# Nanobody substitutions against a Bacteroidota DUF4157 domain-containing protein

Target, a DUF4157 domain-containing protein from Bacteroidota: MNTIRCRIKENSRLARLAAWKLKGSGAAIVFGNVIHLYGVSRGDFLANVPWVRHEVCHVKQYRKYGFWRFLWLYVAQWTRVGYRNISFEKEARLAERNAHELDGVEIT

Starting nanobody, numbered sequentially: QVQLVESGGGLVQAGGSLRLSCAASGFTFSDYSMNWFRRAPGKEREFVAAISESGSFTFYTDSVQGRFTISRDHAKNTVSLQMNSLRPEDTAVYYCAALLNEDGRTIRYWGQGTRVTVSA

Predicted structure:
């Protein structure tokens, strides 16, 4: 089984923009295999295992669909059904409680 | 009533070892991921280690990777932190925490802490 490798980037400008749009003080946004953080440290993120599972689910979605195709599918759904009902976000919320979500995953 | 009680802190020379323990009660232990945090004098609380509900995943802050080991015992409802190759910069009050995400809410409990002092 191939290991899924992803990286964390703290103090990300991309995650800052996401936090502004979502009216939160801290945010994570995934592009490809990089989990971008704003307003939360790497340690505070990693301490929240369900949150780690949520974002790793998005890394897997990028791998499944390809980077640009996933972005297009995500945006297309967002405009049609709203953020809360995006199928990829529903999948990620289910992943929060999946004890096996991090199997074969390395986070650096 | 929820309780997290840390023990095992103390004074140790650099290069030495300590094992911290955290006894949990008042909640379903197996539903919670467990954390260790620490607060050094004059500094903010920082993440040390996390362990998933089943114990199958662990995460560590970079400065302790390879030296500290987090583990949990479901029979005793305890989480432990084995600290090896201790350095003076590991001097801090160590806190146990329990975390569960439920319906978009984070439920988090904290212990009162145990003091670790590492002398040069």
């Amino acid at each position: 089984m191939n290991t899924i490798r992803c990286r964390i980037k703290e103090n990300s400008r991309l995650a800052r923009l996401a936090a502004w749009k979502l009216k939160g003080s801290g945010a994570a946004i995934v592009f490809g295999n990089v989990i971008h953080l704003y307003g939360v440290s790497r340690g505070d993120f990693l301490a929240n295992v369900p949150w780690v599972r949520h974002e790793v689910c998005h890394v897997k979605q990028y791998r499944k669909y390809g980077f640009w195709r996933f972005l297009w599918l995500y945006v297309a759904q967002w405009t049609r059904v709203g953020y809360r009902n995006i199928s990829f976000e529903k999948e990620a919320r289910l992943a929060e409680r999946n004890a096996h979500e991090l199997d074969g995953v390395e986070i650096t | 009533q929820v309780q997290l009680v840390e023990s095992g802190g103390g004074l140790v020379q650099a290069g030495g070892s300590l094992r911290l323990s955290c006894a949990a009660s008042g909640f379903t232990f197996s539903d919670y991921s467990m954390n260790w945090f620490r607060r050094a004098p004059g500094k903010e609380r920082e993440f040390v280690a996390a362990i998933s509900e089943s114990g199958s995943f662990t995460f560590y802050t970079d400065s302790v990777q390879g030296r500290f080991t987090i583990s949990r015992d479901h029979a005793k409802n305890t989480v432990s932190l084995q600290m090896n190759s201790l350095r003076p910069e590991d001097t801090a009050v160590y806190y146990c925490a329990a975390l569960l995400n439920e319906d978009g809410r984070t439920i988090r409990y904290w212990g009162q802490g145990t003091r670790v002092t590492v002398s040069a």

All structures and binding effects described here are computed, and none is measured.

## Ser54Tyr + Glu102Leu

Ser54Tyr + Glu102Leu strengthens the modelled interaction over the starting design and is carried forward. In CDR2, Ser54 has no stable partner, whereas the larger tyrosine reaches target Ala99. In CDR3, Glu102 only grazes target Arg97, and leucine makes no lasting contact. The new packing may explain the gain, but neither substitution is tested alone.

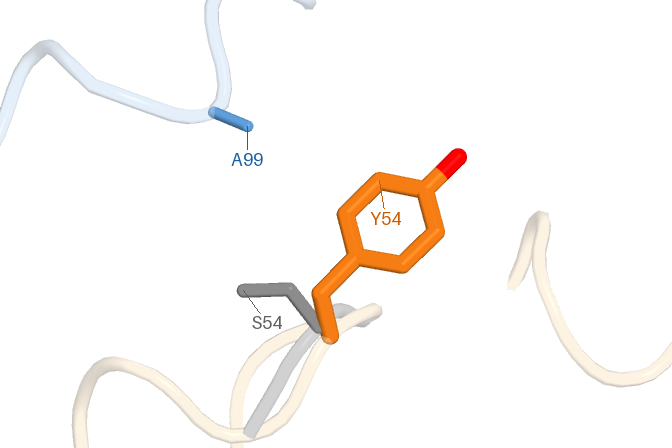
Ser54Tyr near target Ala99, with the old side chain gray, the new one orange and the target residue blue. Dashes in these pictures mark polar contacts in a single prediction; the text follows the consensus of the predictions, so the two can differ.

## Ser52Asp + Asn101Met

With Ser52Asp + Asn101Met, the modelled interaction gets much stronger, making this the best design so far. CDR2 Ser52 merely brushes target Val49 and Arg53; aspartate packs against the first and forms a salt bridge with the second. CDR3 Asn101 rests on target Pro50, while the longer, nonpolar methionine also covers Trp51 and Glu96. Binder Tyr54 gains packing on target Arg53 and a hydrogen bond to the Arg97 backbone. Charge pairing and added burial probably both contribute.

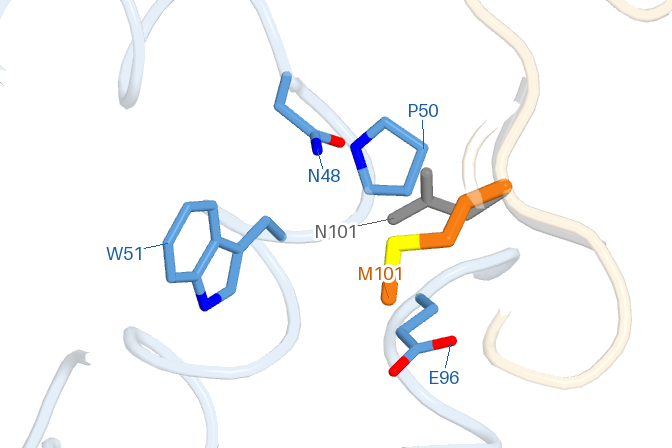
Asn101Met with target Asn48, Pro50, Trp51 and Glu96.

## Tyr54Met + Met101Arg

Tyr54Met + Met101Arg weakens the modelled interaction. Binder Met54 keeps target Ala99 but loses Arg53 and Arg97, including the backbone hydrogen bond. Binder Arg101 retains methionine's partners and adds a salt bridge to target Glu96, which apparently cannot offset the pair's costs.

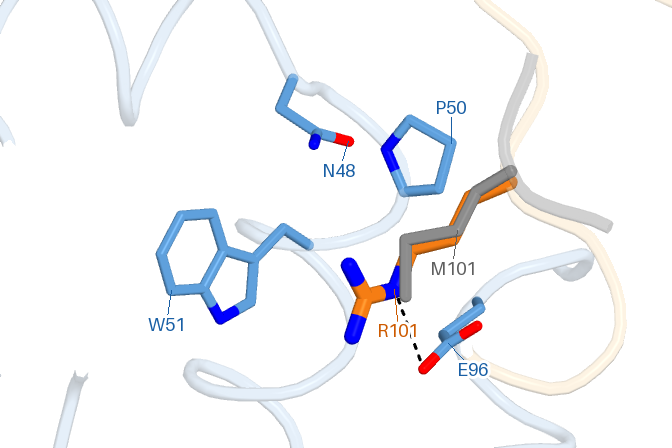
Met101Arg beside target Asn48, Pro50, Trp51 and Glu96.

## Tyr54Thr + Met101Asn

After Tyr54Thr + Met101Asn, the modelled interaction is also weaker. Binder Thr54 only skims target Ala99, and binder Asn101 reaches target Pro50 but not Trp51 or Glu96. The salt bridge from framework Arg45 to target Asp44 disappears too. These shorter, polar side chains seem to cover too little surface.

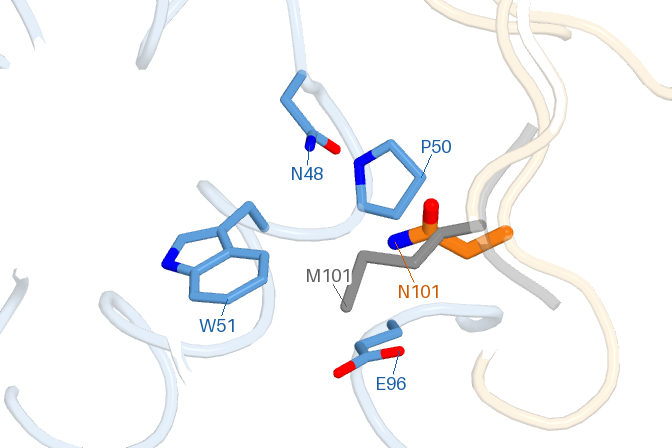
Met101Asn with target Asn48, Pro50, Trp51 and Glu96.

## Glu53Trp + Phe57Gln + Phe59Leu + Met101Ser

These four substitutions leave the modelled interaction much weaker, with no reliable binding pose. They remove the charge that pairs CDR2 Glu53 with target Arg53, both CDR2 rings lying against target Leu102, and the methionine on target Pro50 and Trp51. Their separate effects are unknown.

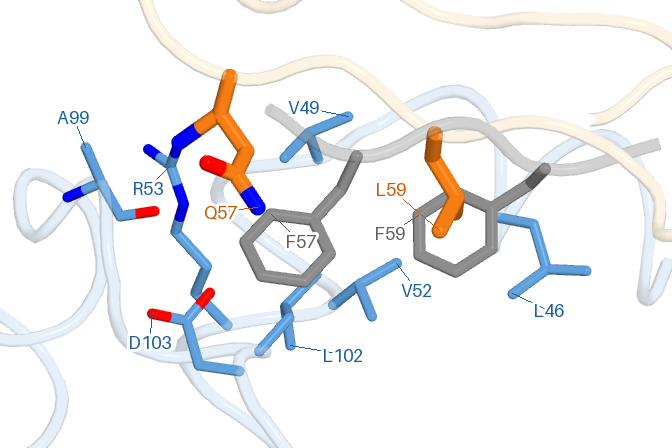
Phe59Leu and Phe57Gln with target Leu46, Val49, Val52, Arg53, Ala99, Leu102 and Asp103.

## Phe57Val + Leu99Tyr

Phe57Val + Leu99Tyr leaves the modelled interaction essentially unchanged and is not kept. Binder Val57 still meets target Leu102 but loses Asp103. CDR3 Tyr99 adds target Ala47 to the Asn48 contact that leucine makes. Small gains and losses may cancel.

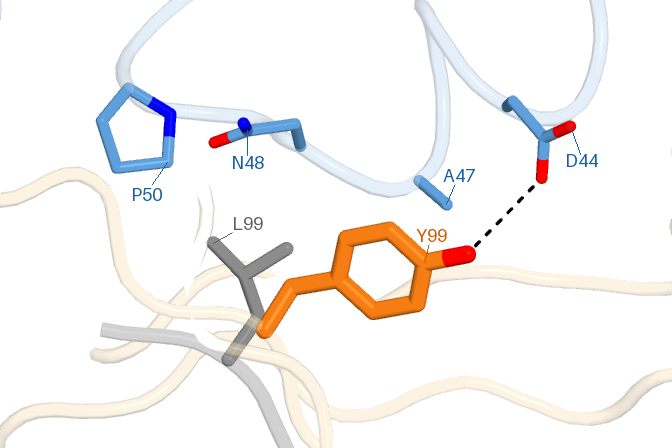
Leu99Tyr near target Asp44, Ala47, Asn48 and Pro50.

## Tyr54Thr + Phe57Ala + Met101Asn + Ile107Leu

The modelled interaction is far weaker for this design, which cannot be placed with confidence. Tyr54Thr + Met101Asn is already unfavorable, and trimming binder Phe57, which lies on target Leu102 and Asp103, plausibly compounds the loss. Binder Ile107 has no persistent contact to lose.

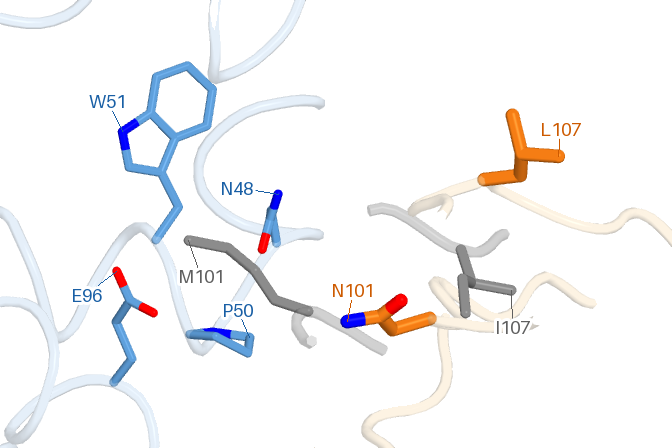
Met101Asn and Ile107Leu, overlaid on the earlier pose, with target Asn48, Pro50, Trp51 and Glu96.

## Phe57Thr + Leu99Tyr

Under Phe57Thr + Leu99Tyr, the modelled interaction holds level, so the best design so far stands. Like valine, binder Thr57 keeps target Leu102 and gives up Asp103. Binder Tyr99 lies against target Ala47 and Asn48 and hydrogen-bonds to Asp44, without net benefit.

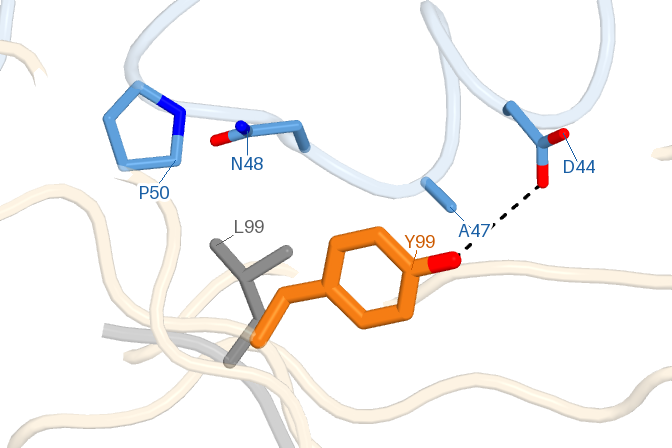
Leu99Tyr with target Asp44, Ala47, Asn48 and Pro50.

## Leu99Gly + Met101Glu

Leu99Gly + Met101Glu greatly weakens the modelled interaction and leaves the pose uncertain. Glycine removes the side chain resting on target Asn48 and may loosen CDR3. Glutamate brings negative charge to a site beside target Glu96, where repulsion is likely.

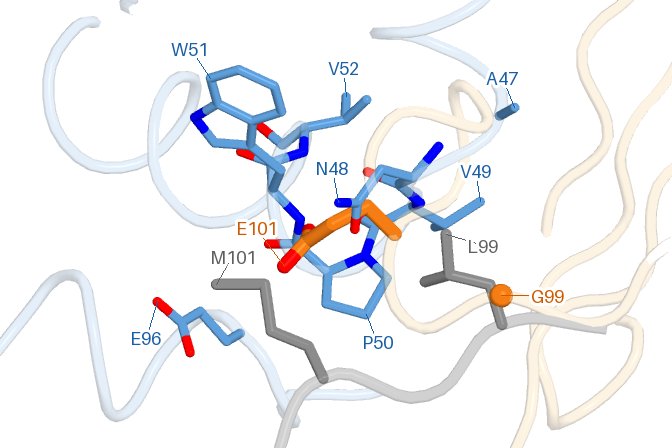
Met101Glu and Leu99Gly, overlaid on the earlier pose, with target Ala47 through Val52 and Glu96.

## Asp52Leu + Met101Tyr

Asp52Leu + Met101Tyr gives a much weaker modelled interaction and a shifted pose. Binder Leu52 cannot form the salt bridge to target Arg53 and meets Pro50 and Arg97 instead. Binder Tyr101 contacts target His54 and Glu96, leaving Pro50 and Trp51. Lost charge, added bulk or both may drive the move.

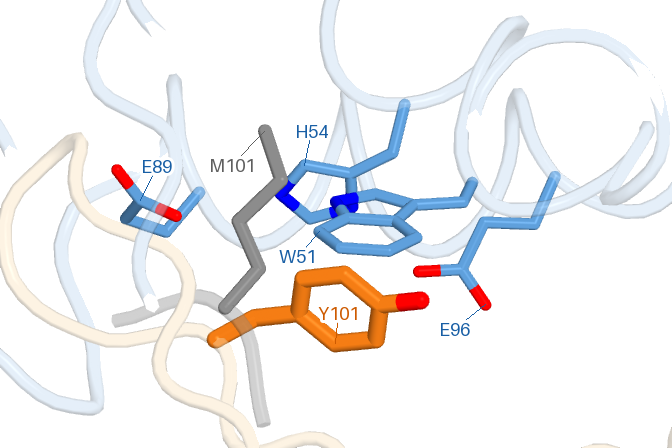
Met101Tyr with target Trp51, His54, Glu89 and Glu96, the old binder overlaid on the new pose.

## Phe57Ala + Leu99Asn

The modelled interaction gets weaker with Phe57Ala + Leu99Asn. Binder Ala57 keeps target Leu102 but not Asp103, and binder Asn99 trades packing on target Asn48 for a hydrogen bond to the Ala47 backbone. Binder Tyr54 also loses target Arg53. Reduced packing seems to outweigh the new bond.

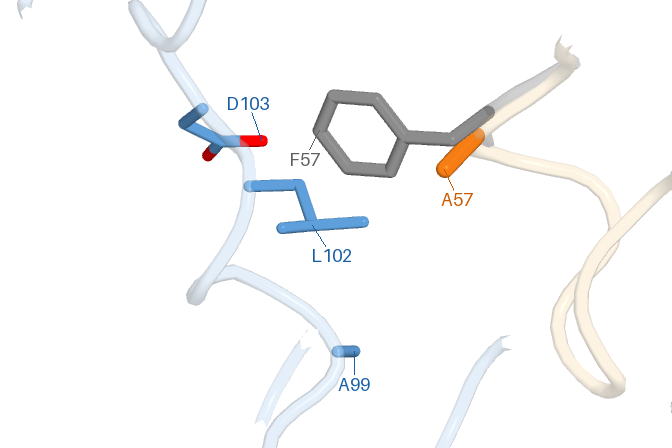
Phe57Ala beside target Ala99, Leu102 and Asp103.

## Tyr54Val + Leu99Lys + Met101Arg + Thr106Ser

This combination makes the modelled interaction much weaker and yields no dependable pose. It replaces the tyrosine on target Arg97 and Ala99 and puts two positive charges where nonpolar side chains meet target Asn48, Pro50 and Trp51. Binder Thr106 scarcely reaches target Asn48, so it probably matters less.

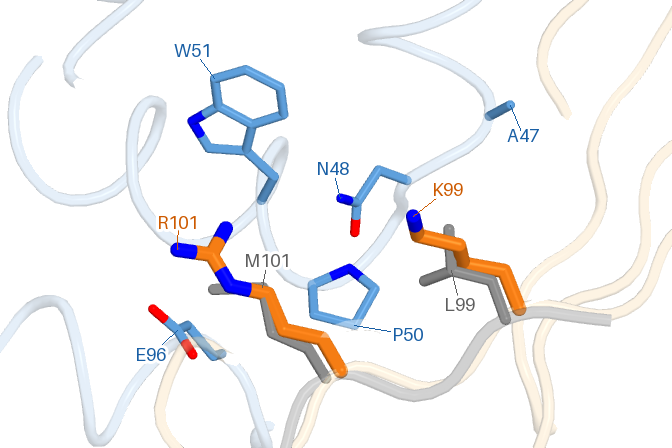
Met101Arg and Leu99Lys with target Ala47, Asn48, Pro50, Trp51 and Glu96.

## Ser33Thr + Glu53Gln + Phe57Thr + Leu100Tyr

Together, these substitutions strengthen the modelled interaction, and all four enter the best design so far. CDR3 Tyr100 hydrogen-bonds to target Arg97, where leucine has no stable partner. CDR1 Thr33 keeps serine's contact with target Val49, and binder Thr57 joins it there, leaving target Leu102 and Asp103. Binder Gln53 loses the salt bridge to target Arg53, but binder Asp52 keeps its own and adds packing on that arginine. The new contacts plausibly outweigh the losses, though no single substitution can be credited.

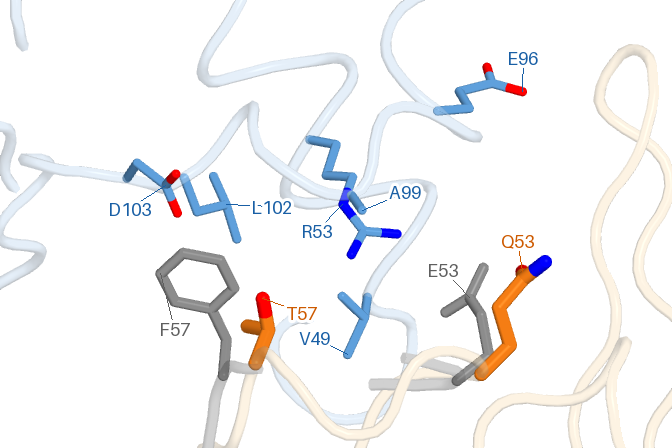
Phe57Thr and Glu53Gln with target Val49, Arg53, Glu96, Ala99, Leu102 and Asp103.

## Thr33Ile + Asn35Val + Asp52Gln + Leu99Asn

A far weaker modelled interaction follows from this set, with no trustworthy pose. Valine cannot reproduce the hydrogen bond from CDR1 Asn35 to the target Ala47 backbone, and neutral glutamine cannot form a salt bridge with target Arg53. Packing on target Val49 and Asn48 may suffer too.

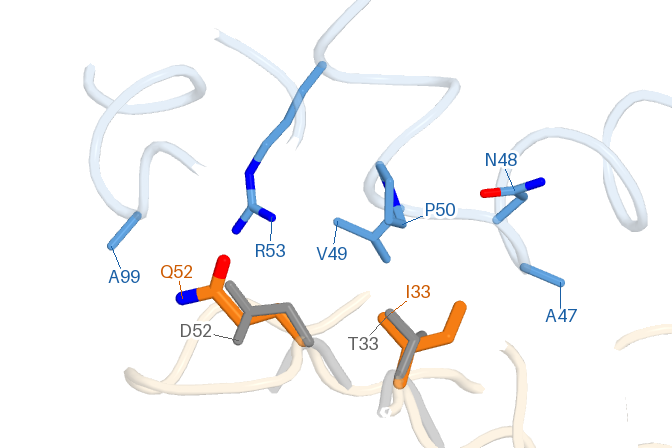
Thr33Ile and Asp52Gln, overlaid on the earlier pose, with target Ala47 through Pro50, Arg53 and Ala99.

## Asn35His + Thr57Trp

Asn35His + Thr57Trp sharply weakens the modelled interaction, and the binder's placement becomes uncertain. The original residues sit against target Ala47 and Val49, respectively, so the larger rings may crowd the interface or disrupt the Ala47 hydrogen bond.

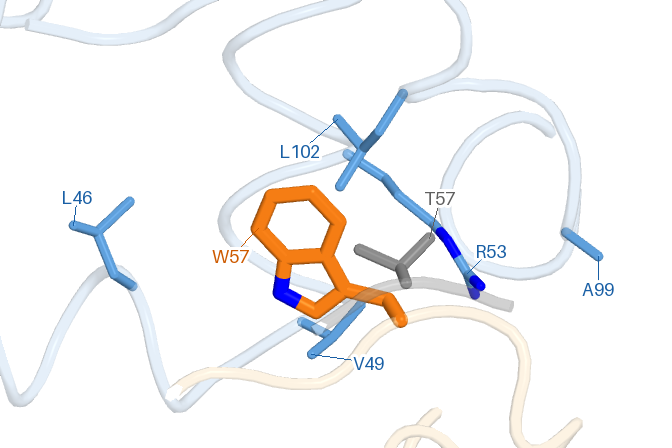
Thr57Trp with target Leu46, Val49, Arg53, Ala99 and Leu102.

## Phe59Leu + Leu102Ile

With Phe59Leu + Leu102Ile, the modelled interaction stays about the same, and neither is retained. Binder Leu59 holds target Leu46, Val52 and Leu102 but loses Val49 and Ile107, while binder Thr57 shifts to target Ala99 and Leu102. Binder Ile102, like leucine, just grazes target Arg97. An aromatic ring appears dispensable at position 59.

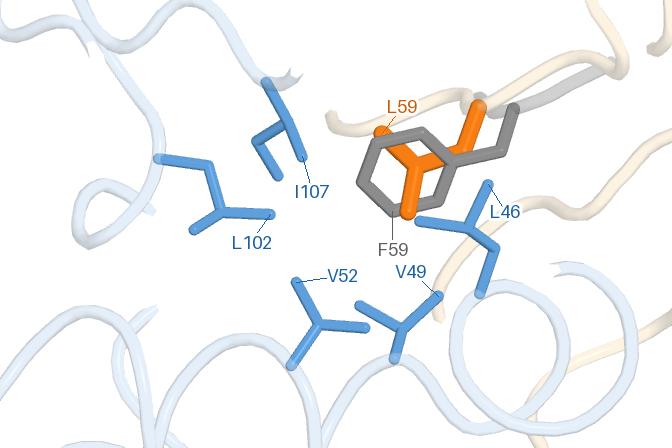
Phe59Leu with target Leu46, Val49, Val52, Leu102 and Ile107.

## Thr33Val + Thr57Leu

Thr33Val + Thr57Leu makes the modelled interaction much weaker and moves the binder. Both positions lose target Val49, and binder Asp52 no longer packs on target Val49 or Arg53. Valine is close to threonine in size, so a lost hydroxyl may matter, as may leucine's shape; the contacts do not settle this.

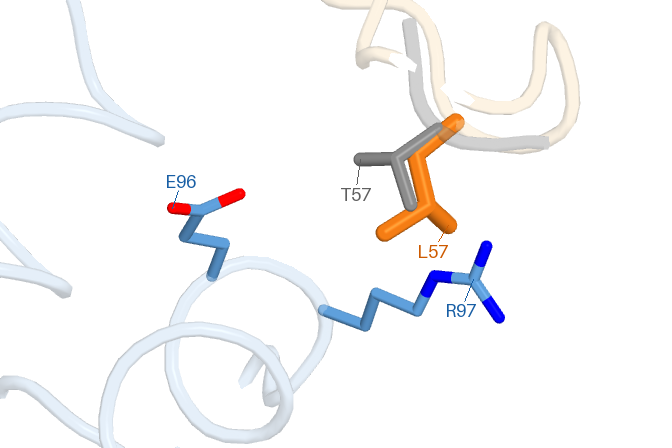
Thr57Leu with target Glu96 and Arg97, the old binder overlaid on the new pose.

## Asn35Gly + Ser56Asp

For Asn35Gly + Ser56Asp, the modelled interaction is again far weaker. Binder Gly35 loses both the hydrogen bond and the packing with target Ala47. CDR2 position 56 makes only glancing contact before and after, so removal of Asn35 is the likelier cause.

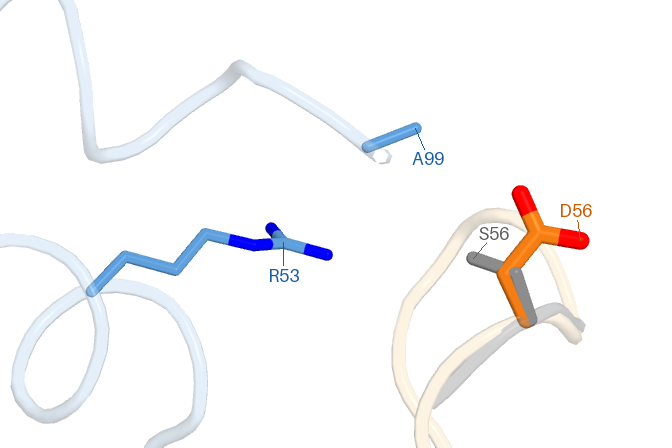
Ser56Asp near target Arg53 and Ala99.

## Ser33Thr + Ser52Asp + Glu53Gln + Ser54Tyr + Phe57Thr + Leu100Tyr + Asn101Met + Glu102Leu

The best design overall carries these substitutions: QVQLVESGGGLVQAGGSLRLSCAASGFTFSDYTMNWFRRAPGKEREFVAAIDQYGSTTFYTDSVQGRFTISRDHAKNTVSLQMNSLRPEDTAVYYCAALYMLDGRTIRYWGQGTRVTVSA

Its modelled interaction is much stronger than the starting design's, and its interface is predicted with confidence.

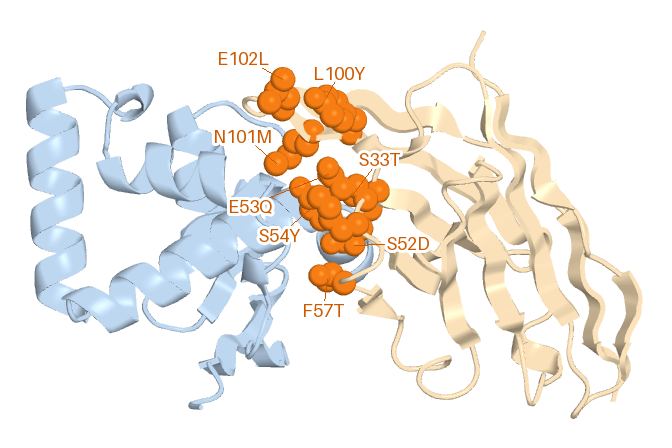
The whole complex, with the target pale blue, the binder pale orange and substituted side chains as orange spheres.

The predictions favor a binder that surrounds target Leu46 through Arg53. Binder Asn35 supplies a hydrogen bond to the target Ala47 backbone, with framework Phe37 and Phe47 packed alongside. Binder Asp52 and Arg45 offer complementary charges to target Arg53 and Asp44. Position 101 suits a long, nonpolar methionine over target Pro50 and Trp51, and position 59 a phenylalanine or leucine on target Leu46, Val52 and Leu102. Binder tyrosines at 54 and 100 hydrogen-bond to target Arg97, threonines at 33 and 57 fit against target Val49, and leucine or tyrosine at 99 covers target Asn48.

Although they rest on combined substitutions, the predictions argue against replacing binder Asn35, Asp52, Tyr54 or Met101, placing small or charged residues at 99, or making 33 and 57 both aliphatic.